A phenylalanine sits among glutamates on a helix of this actinomycete acyl carrier protein, offering an antibody a greasy ring in acidic surroundings.

The target sequence: MRTTSKSAMDGVIDFLRQRSPAVDGTDWSQDLIDMRILDSLAFVEFMFLLEELSGAQIDPQMIDVENFRTLERIDRAFFGGKGT

The starting binder, an antibody Fv: VH: DVQLVESGGGLVQPGGSRKLSCAASGFNFSDSYMHWVRQAPEMGLEWVAYITKKLAKTYYGDTVKGRFTISRDNPKNTLFLQMTSLRSEDTAMYYCARDGFPYDEPGRVLVYWGQGTSVTVSS VL: NIMLTQSPSSLAVSAGERVTMSCKSTQSLLIEFYGINLFAWYQQKPGQSPKLLIYWGSNRYSGVPDRFTGSGSGTDFTLTINSVQPEDLAVYYCHQDQRPITFGGGTKLEIK

Backbone model:
Amino acid sequence: MRTTSKSAMDGVIDFLRQRSPAVDGTDWSQDLIDMRILDSLAFVEFMFLLEELSGAQIDPQMIDVENFRTLERIDRAFFGGKGT
Amino acid sequence: DVQLVESGGGLVQPGGSRKLSCAASGFNFSDSYMHWVRQAPEMGLEWVAYITKKLAKTYYGDTVKGRFTISRDNPKNTLFLQMTSLRSEDTAMYYCARDGFPYDEPGRVLVYWGQGTSVTVSS
Amino acid sequence: NIMLTQSPSSLAVSAGERVTMSCKSTQSLLIEFYGINLFAWYQQKPGQSPKLLIYWGSNRYSGVPDRFTGSGSGTDFTLTINSVQPEDLAVYYCHQDQRPITFGGGTKLEIK
């Protein structure tokens, strides 16, 4: 089961903006990894958020850093890519 | 202090049903990520089920999927495990456990465990 | 599912001896970019529920004696007890949380 991408990705954007106001919720191509928004603790918190919003457990194949590089990639990997 | 107290175990016939409870105190239960883990007599630990906090999403181990339902009653600080179609291999001590996140404890580990409640499936 | 294989299944040592036990994963548990292993060790003494010893591969949980050391990364993890005490009689379980959660079969430690 997949949540609607609008509210799910709003939750992702809110989480990231709490850590960096430089995150632009309208620019889904920003390189979030290069921006160094998440440390190791925050990344673990982010995994819990993604499980809650997506309704799926994050399997090992999804823990590739490239899946977290941009909002577009997060949407594709965890929410079916509705924002592409 | 964090406390988790399981109840509702006992003897049940094969094919029967039973609902376990876990009473929680000492933390904000509605913010918790909760699990059930079981241990058959003289055996190792087996993860059973997991429930998230806000949307209460549920996840199950393969051996119980379709037969067990994890749920929570946040106003009552209580976690549940509804078991149906019980089999002899479901005989175990059942523990509820809390993830360390978000309480300034390490996440993705089961930091607090109850003392367990025993379920015996026997005719 | 990710399988965890613990070895040995049991061992007996004298108090004061150094003990090493192993847990191997069928798949890497390392989140490489962040340097965390989603891996833990638990201790279960007779008649008790499990207790967390080591989290994220090598971090000692609060209150755990410093004789307990977790090491390793990726697929190979080791728990070492540098000078075993009588109260360390327990079964030790490894655990991974790269979902679905699985546990190893346990290593039973007895004190001669």
């Amino acid at each position: 089961m997949r949540t609607t991408s609008k509210s799910a990705m709003d939750g992702v954007i809110d989480f990231l903006r709490q850590r960096s106001p430089a995150v632009d919720g309208t620019d889904w191509s920003q390189d979030l990894i290069d921006m160094r928004i998440l440390d190791s603790l925050a990344f673990v918190e982010f995994m819990f958020l993604l499980e809650e919003l997506s309704g799926a457990q994050i399997d090992p194949q999804m823990i590739d850093v490239e899946n977290f590089r941009t909002l577009e990639r997060i949407d594709r990997a965890f929410f079916g890519g509705k924002g592409t | 202090d964090v406390q988790l107290v399981e109840s509702g175990g006992g003897l049940v016939q094969p094919g029967g049903s039973r609902k376990l409870s876990c009473a929680a105190s000492g933390f904000n239960f509605s913010d918790s990520y909760m699990h059930w883990v079981r241990q058959a007599p003289e055996m190792g630990l087996e993860w059973v089920a997991y429930i998230t906090k806000k949307l209460a999403k549920t996840y199950y181990g393969d051996t119980v999927k379709g037969r067990f339902t994890i749920s929570r009653d946040n106003p009552k600080n209580t976690l549940f495990l509804q078991m149906t179609s019980l089999r002899s291999e479901d005989t175990a001590m059942y523990y509820c456990a809390r993830d360390g996140f978000p309480y300034d404890e390490p996440g993705r580990v089961l930091v607090y465990w109850g003392q367990g409640t025993s379920v015996t499936v026997s005719s | 599912n990710i399988m965890l294989t613990q070895s040995p299944s049991s061992l007996a040592v004298s108090a004061g001896e150094r003990v090493t036990m192993s847990c191997k994963s069928t798949q890497s548990l390392l989140i490489e970019f962040y340097g965390i292993n989603l891996f833990a060790w638990y201790q279960q003494k007779p008649g008790q529920s499990p207790k967390l010893l080591i989290y994220w591969g090598s971090n000692r949980y609060s209150g755990v004696p410093d004789r307990f050391t977790g090491s390793g990364s990726g697929t190979d993890f080791t728990l070492t007890i540098n000078s075993v005490q009588p109260e360390d009689l327990a079964v030790y379980y490894c655990h991974q949380d790269q979902r679905p959660i699985t546990f190893g079969g346990g290593t039973k430690l007895e004190i001669k």

All structures and binding effects here are predicted by computation, not measured in a laboratory. Numbering runs sequentially along each chain. Antibody residues are marked heavy or light, and unmarked ones, like that phenylalanine, Phe48, belong to the target. Each mutant is built from and compared with the parent sequence, the best design so far, which changes only when a mutant scores above it.

## Heavy 55 and light 31

What do heavy Leu55→His and light Ile31→Leu do together? Predicted binding is reduced. The histidine loses the packing and backbone hydrogen bond with target Glu52. Light Leu31 keeps target Phe43 but trades Met47 and Ile63 for Pro60.

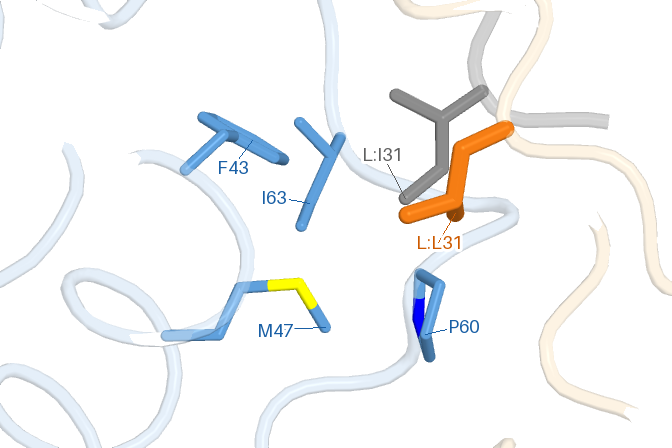
Light Ile31→Leu, with the old side chain gray, the new one orange, and target Phe43, Met47, Pro60 and Ile63 blue. Here and below, any dashes link polar atoms that lie close in one sampled model; the text follows the consensus of the predictions, so the two can differ.

## Heavy 108 and light 34

How do two amides fare, heavy Arg108→Asn and light Tyr34→Gln? They score far below the parent sequence. The arginine forms a salt bridge with target Glu51, and the tyrosine lies against Leu38, Asp39, Ser40 and Phe43. Without them, the antibody cannot be placed reliably.

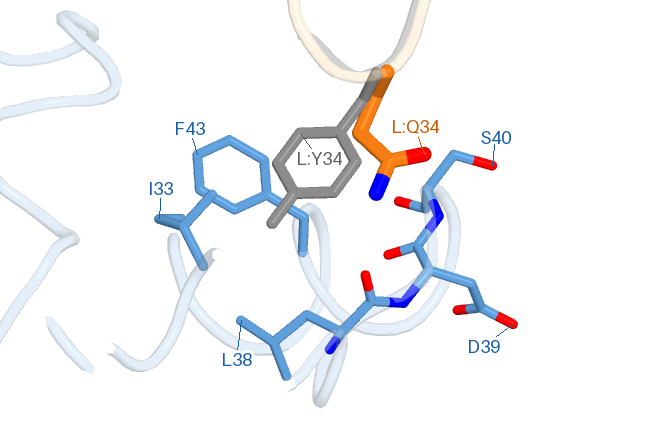
Light Tyr34→Gln, laid onto the earlier pose, near target Leu38, Asp39, Ser40 and Phe43.

## Light 31 and 34

What about the flexible side chains of light Ile31→Met and light Tyr34→Arg? The calculation strongly disfavors them. Both original residues rest against target Phe43. Floppier replacements may fit it poorly, though the mutant's position is too uncertain to tell.

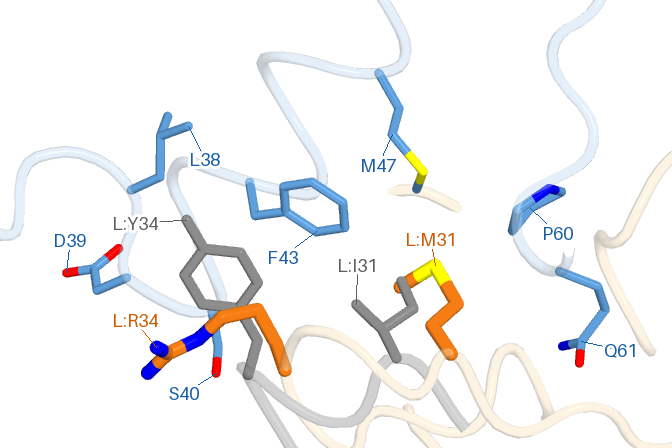
Light Tyr34→Arg and light Ile31→Met, with target Leu38, Asp39, Phe43 and Met47.

## Light 33 and 34

Does light Phe33→Tyr with light Tyr34→Asp help or hurt? The pair is predicted to be harmful. The new tyrosine hydrogen-bonds to the backbone of target Leu38, but the aspartate touches only Phe43, and its charge may clash with nearby Asp39. Heavy Tyr59 also loses its hydrogen bonds to the target backbone.

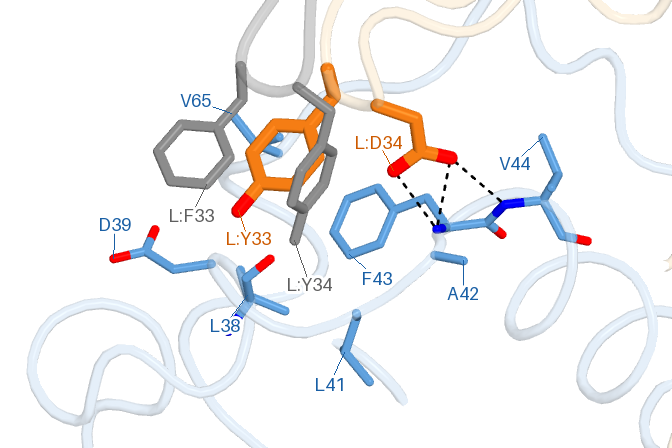
Light Tyr34→Asp and light Phe33→Tyr, near target Leu38, Asp39, Phe43 and Val65.

## Light 31 and 34 again

What if both stay hydrophobic, with light Ile31→Phe and light Tyr34→Leu? This mutant scores below the parent sequence. The phenylalanine adds target Pro60, but the shorter leucine gives up Leu38 and Asp39. The antibody shifts, and heavy Tyr50 loses its hydrogen bond to Glu51.

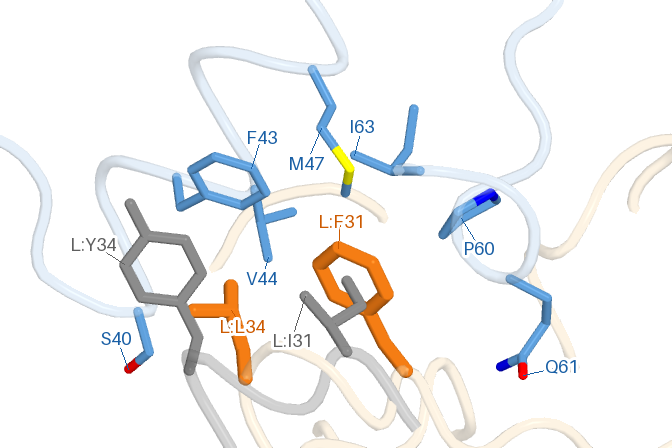
Light Ile31→Phe and light Tyr34→Leu, with target Ser40, Phe43, Met47 and Pro60.

## Light 31 alone

What does light Ile31→Ala do by itself? Predicted binding is sharply reduced, and no dependable arrangement of the complex emerges. Isoleucine nestles among target Phe43, Met47 and Ile63, a hydrophobic patch that alanine is probably too small to fill.

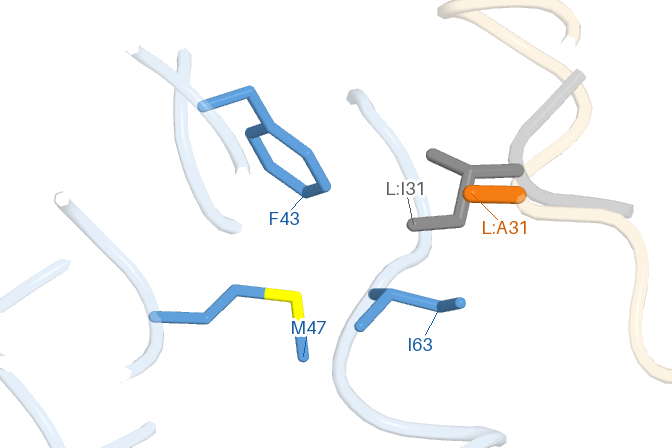
Light Ile31→Ala beside target Phe43, Met47 and Ile63.

## Position 99 in both chains

How does removing charges play out, with heavy Asp99→Met and light Arg99→Trp? It is disfavored by the calculation. Methionine preserves the contact with target Phe48, and tryptophan the one with Gln57, but the arginine's salt bridge to Glu51 disappears. Heavy Tyr50 and heavy Tyr59 also lose hydrogen bonds to that glutamate, possibly leaving it short of polar partners.

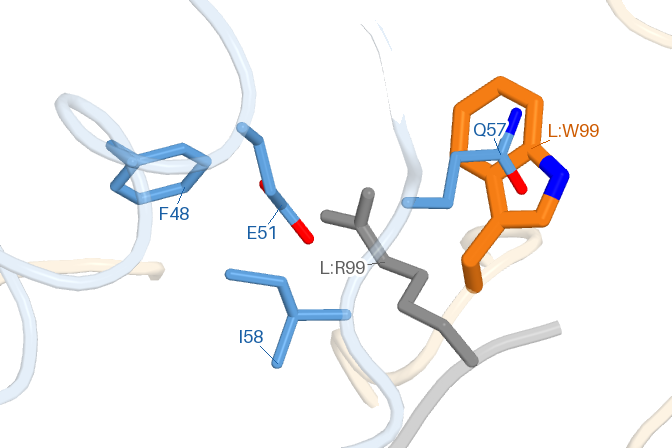
Light Arg99→Trp with target Phe48, Glu51, Gln57 and Ile58.

## Heavy 54 and 104

What comes of heavy Lys54→Trp with heavy Asp104→Gly? Predicted binding is improved, and this mutant becomes the parent sequence. Tryptophan keeps the backbone hydrogen bond to target Glu52 and lays its broad ring against that residue and Leu49. The glycine only grazes Leu41, though shedding an acid may suit this acidic site.

Elsewhere, heavy Lys53 gains a salt bridge to Glu45, while some hydrogen bonds to Glu51 go. Either mutation could contribute to the gain.

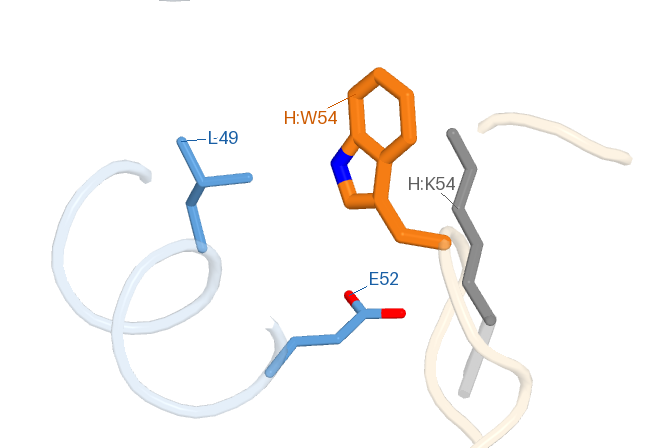
Heavy Lys54→Trp beside target Leu49 and Glu52.

## Heavy 32 and 109

Do heavy Ser32→His and heavy Val109→Thr make a difference? They are predicted to be helpful, and both are carried forward. Neither position steadily touches the target, before or after. Heavy Tyr33 gains a hydrogen bond to the backbone of Phe48 while heavy Lys53 loses its salt bridge, so the contacts offer no clear explanation.

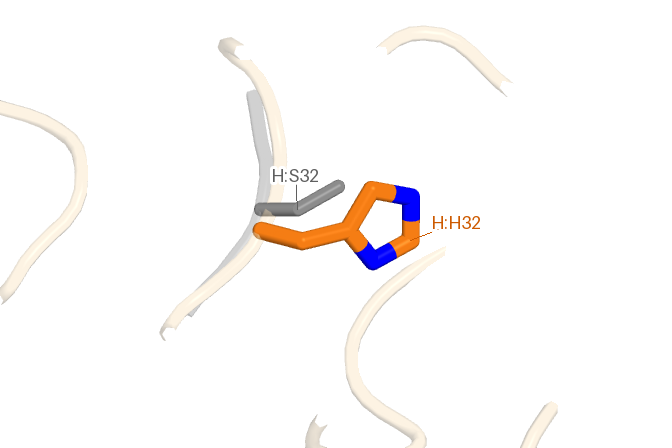
Heavy Ser32→His, with no target residue close enough to draw.

## Heavy 54 and 57

Where does heavy Trp54→Val with heavy Lys57→Arg land? It scores below the parent sequence. Valine still holds target Glu52 but misses Phe48 and Leu49, both of which the tryptophan now covers. Arginine adds packing against Glu52 and Gly55, apparently too little to compensate.

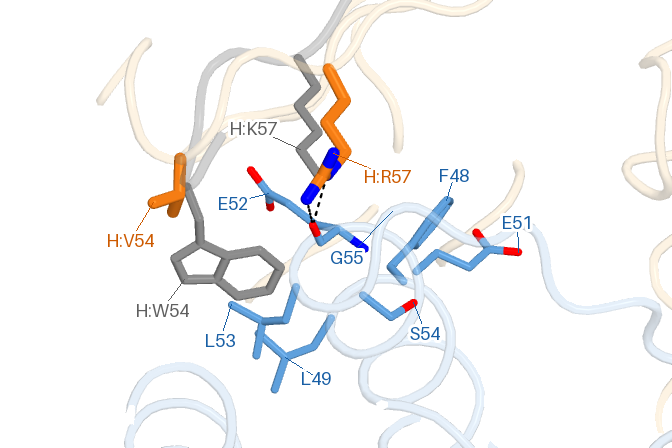
Heavy Lys57→Arg and heavy Trp54→Val, with target Phe48, Leu49, Glu52 and Gly55.

## Heavy 52 and 54

What if heavy Trp54→Val is paired with heavy Thr52→Ser? Predicted binding is again reduced. Both positions keep their hydrogen bonds to target Glu52 but lose their packing, which suggests that covering this helix matters alongside bonding to it.

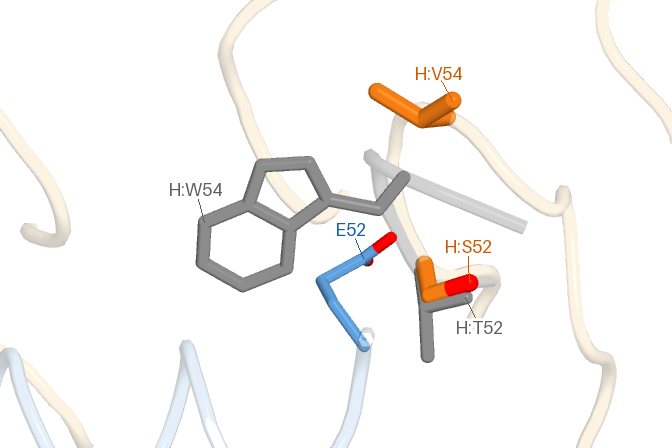
Heavy Trp54→Val and heavy Thr52→Ser at target Glu52, with the old binder laid onto the new pose.

## Heavy 33 and light 30

How does the calculation treat heavy Tyr33→Ile with light Leu30→Ser? It disfavors the pair. Isoleucine still meets target Phe48 but, lacking a hydroxyl, loses the hydrogen bonds to Glu52 and the Phe48 backbone. The serine, like the leucine before it, merely brushes Pro60 and Gln61.

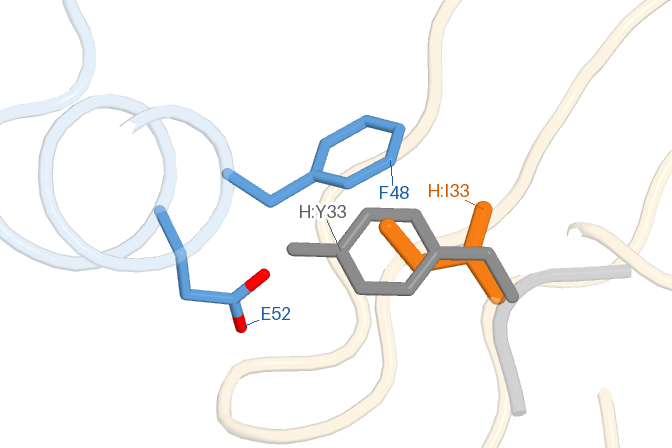
Heavy Tyr33→Ile with target Phe48 and Glu52.

## Heavy 54 alone

What happens when one aromatic replaces another, in heavy Trp54→Tyr? The swap is predicted to be harmful. Tyrosine retains target Leu49 and Glu52 but no longer reaches Phe48. Valine misses that ring too, so tryptophan's breadth is its likely advantage.

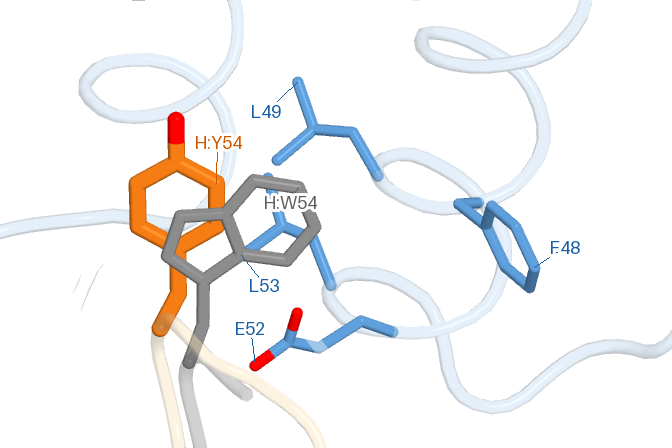
Heavy Trp54→Tyr near target Phe48, Leu49, Glu52 and Leu53.

## Light 30 alone

What is the effect of light Leu30→Tyr? Predicted binding is greatly reduced. A glancing contact with target Gln61 becomes a backbone hydrogen bond, while neighboring light Ile31 loses Met47. The bulky ring may disturb the loop, but these small changes hardly explain so large a drop.

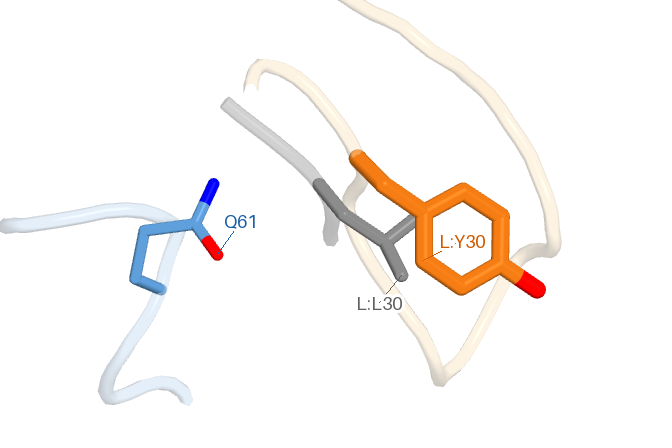
Light Leu30→Tyr beside target Gln61.

## Light 34 and 98

How do light Tyr34→Leu and light Gln98→Arg combine? The mutant scores below the parent sequence. Arginine turns a hydrogen bond with target Asp59 into a salt bridge. Leucine, however, forfeits the tyrosine's packing against Leu38 and Asp39 and its hydrogen bond to the Leu38 backbone, losses that may outweigh the new charge pair.

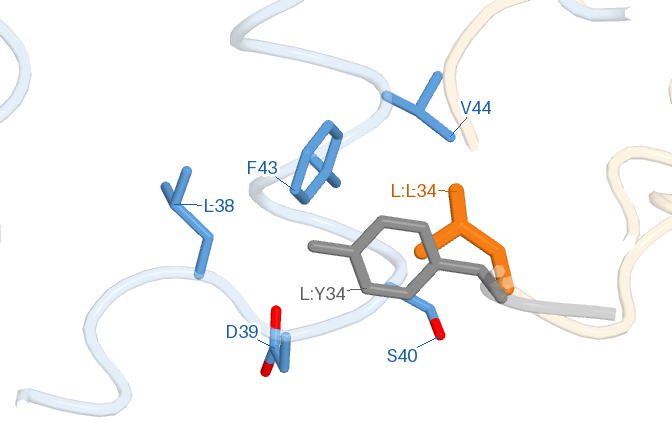
Light Tyr34→Leu with target Leu38, Asp39, Ser40 and Phe43.

## Light 97 alone

What does light Asp97→Thr do? It is favored by the calculation and joins the parent sequence. Neither side chain makes steady contact with the target, but light Gln98 now leans on Gln57, and light Arg99 gains a backbone hydrogen bond to it. The benefit is probably indirect, through how the loop settles.

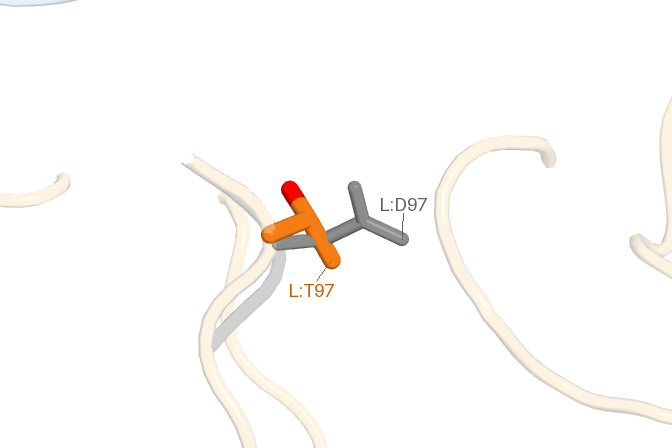
Light Asp97→Thr, with no target residue near enough to show.

## What this target wants

The best design scores far above the start, with a confidently predicted interface. It carries heavy Ser32→His, heavy Lys54→Trp, heavy Asp104→Gly, heavy Val109→Thr and light Asp97→Thr.

Its sequence: VH: DVQLVESGGGLVQPGGSRKLSCAASGFNFSDHYMHWVRQAPEMGLEWVAYITKWLAKTYYGDTVKGRFTISRDNPKNTLFLQMTSLRSEDTAMYYCARDGFPYGEPGRTLVYWGQGTSVTVSS VL: NIMLTQSPSSLAVSAGERVTMSCKSTQSLLIEFYGINLFAWYQQKPGQSPKLLIYWGSNRYSGVPDRFTGSGSGTDFTLTINSVQPEDLAVYYCHQTQRPITFGGGTKLEIK

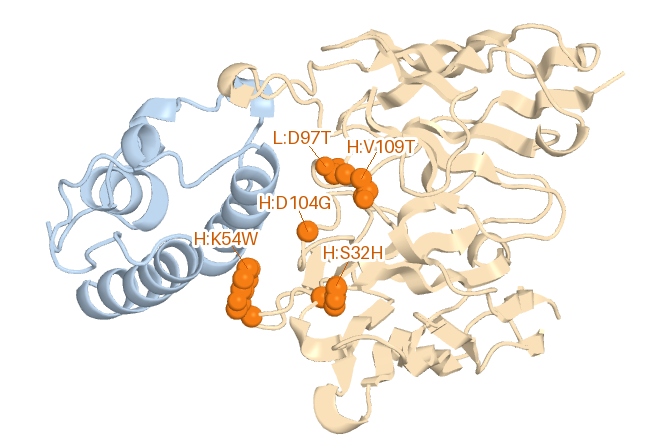
The final complex, with the target pale blue, the binder pale orange, and side chains that differ from the start as orange spheres.

Around target Phe48, the predictions favor broad aromatic cover combined with polar partners for the glutamates. Heavy Trp54 spans Phe48, Leu49 and Glu52, heavy Tyr33 and heavy Thr52 hydrogen-bond to Glu52, and heavy Arg108 offers Glu51 a positive charge.

Around target Phe43, they favor a branched hydrophobic isoleucine at light 31 and a tyrosine at light 34 that both packs and hydrogen-bonds. Every replacement of that tyrosine is disfavored, though each comes with a second mutation. Just behind the interface, neutral threonine is preferred to aspartate at light 97.

The clearest changes to avoid, each predicted to be harmful on its own, are shrinking light 31 to alanine, putting a smaller ring at heavy 54, and enlarging light 30 to tyrosine.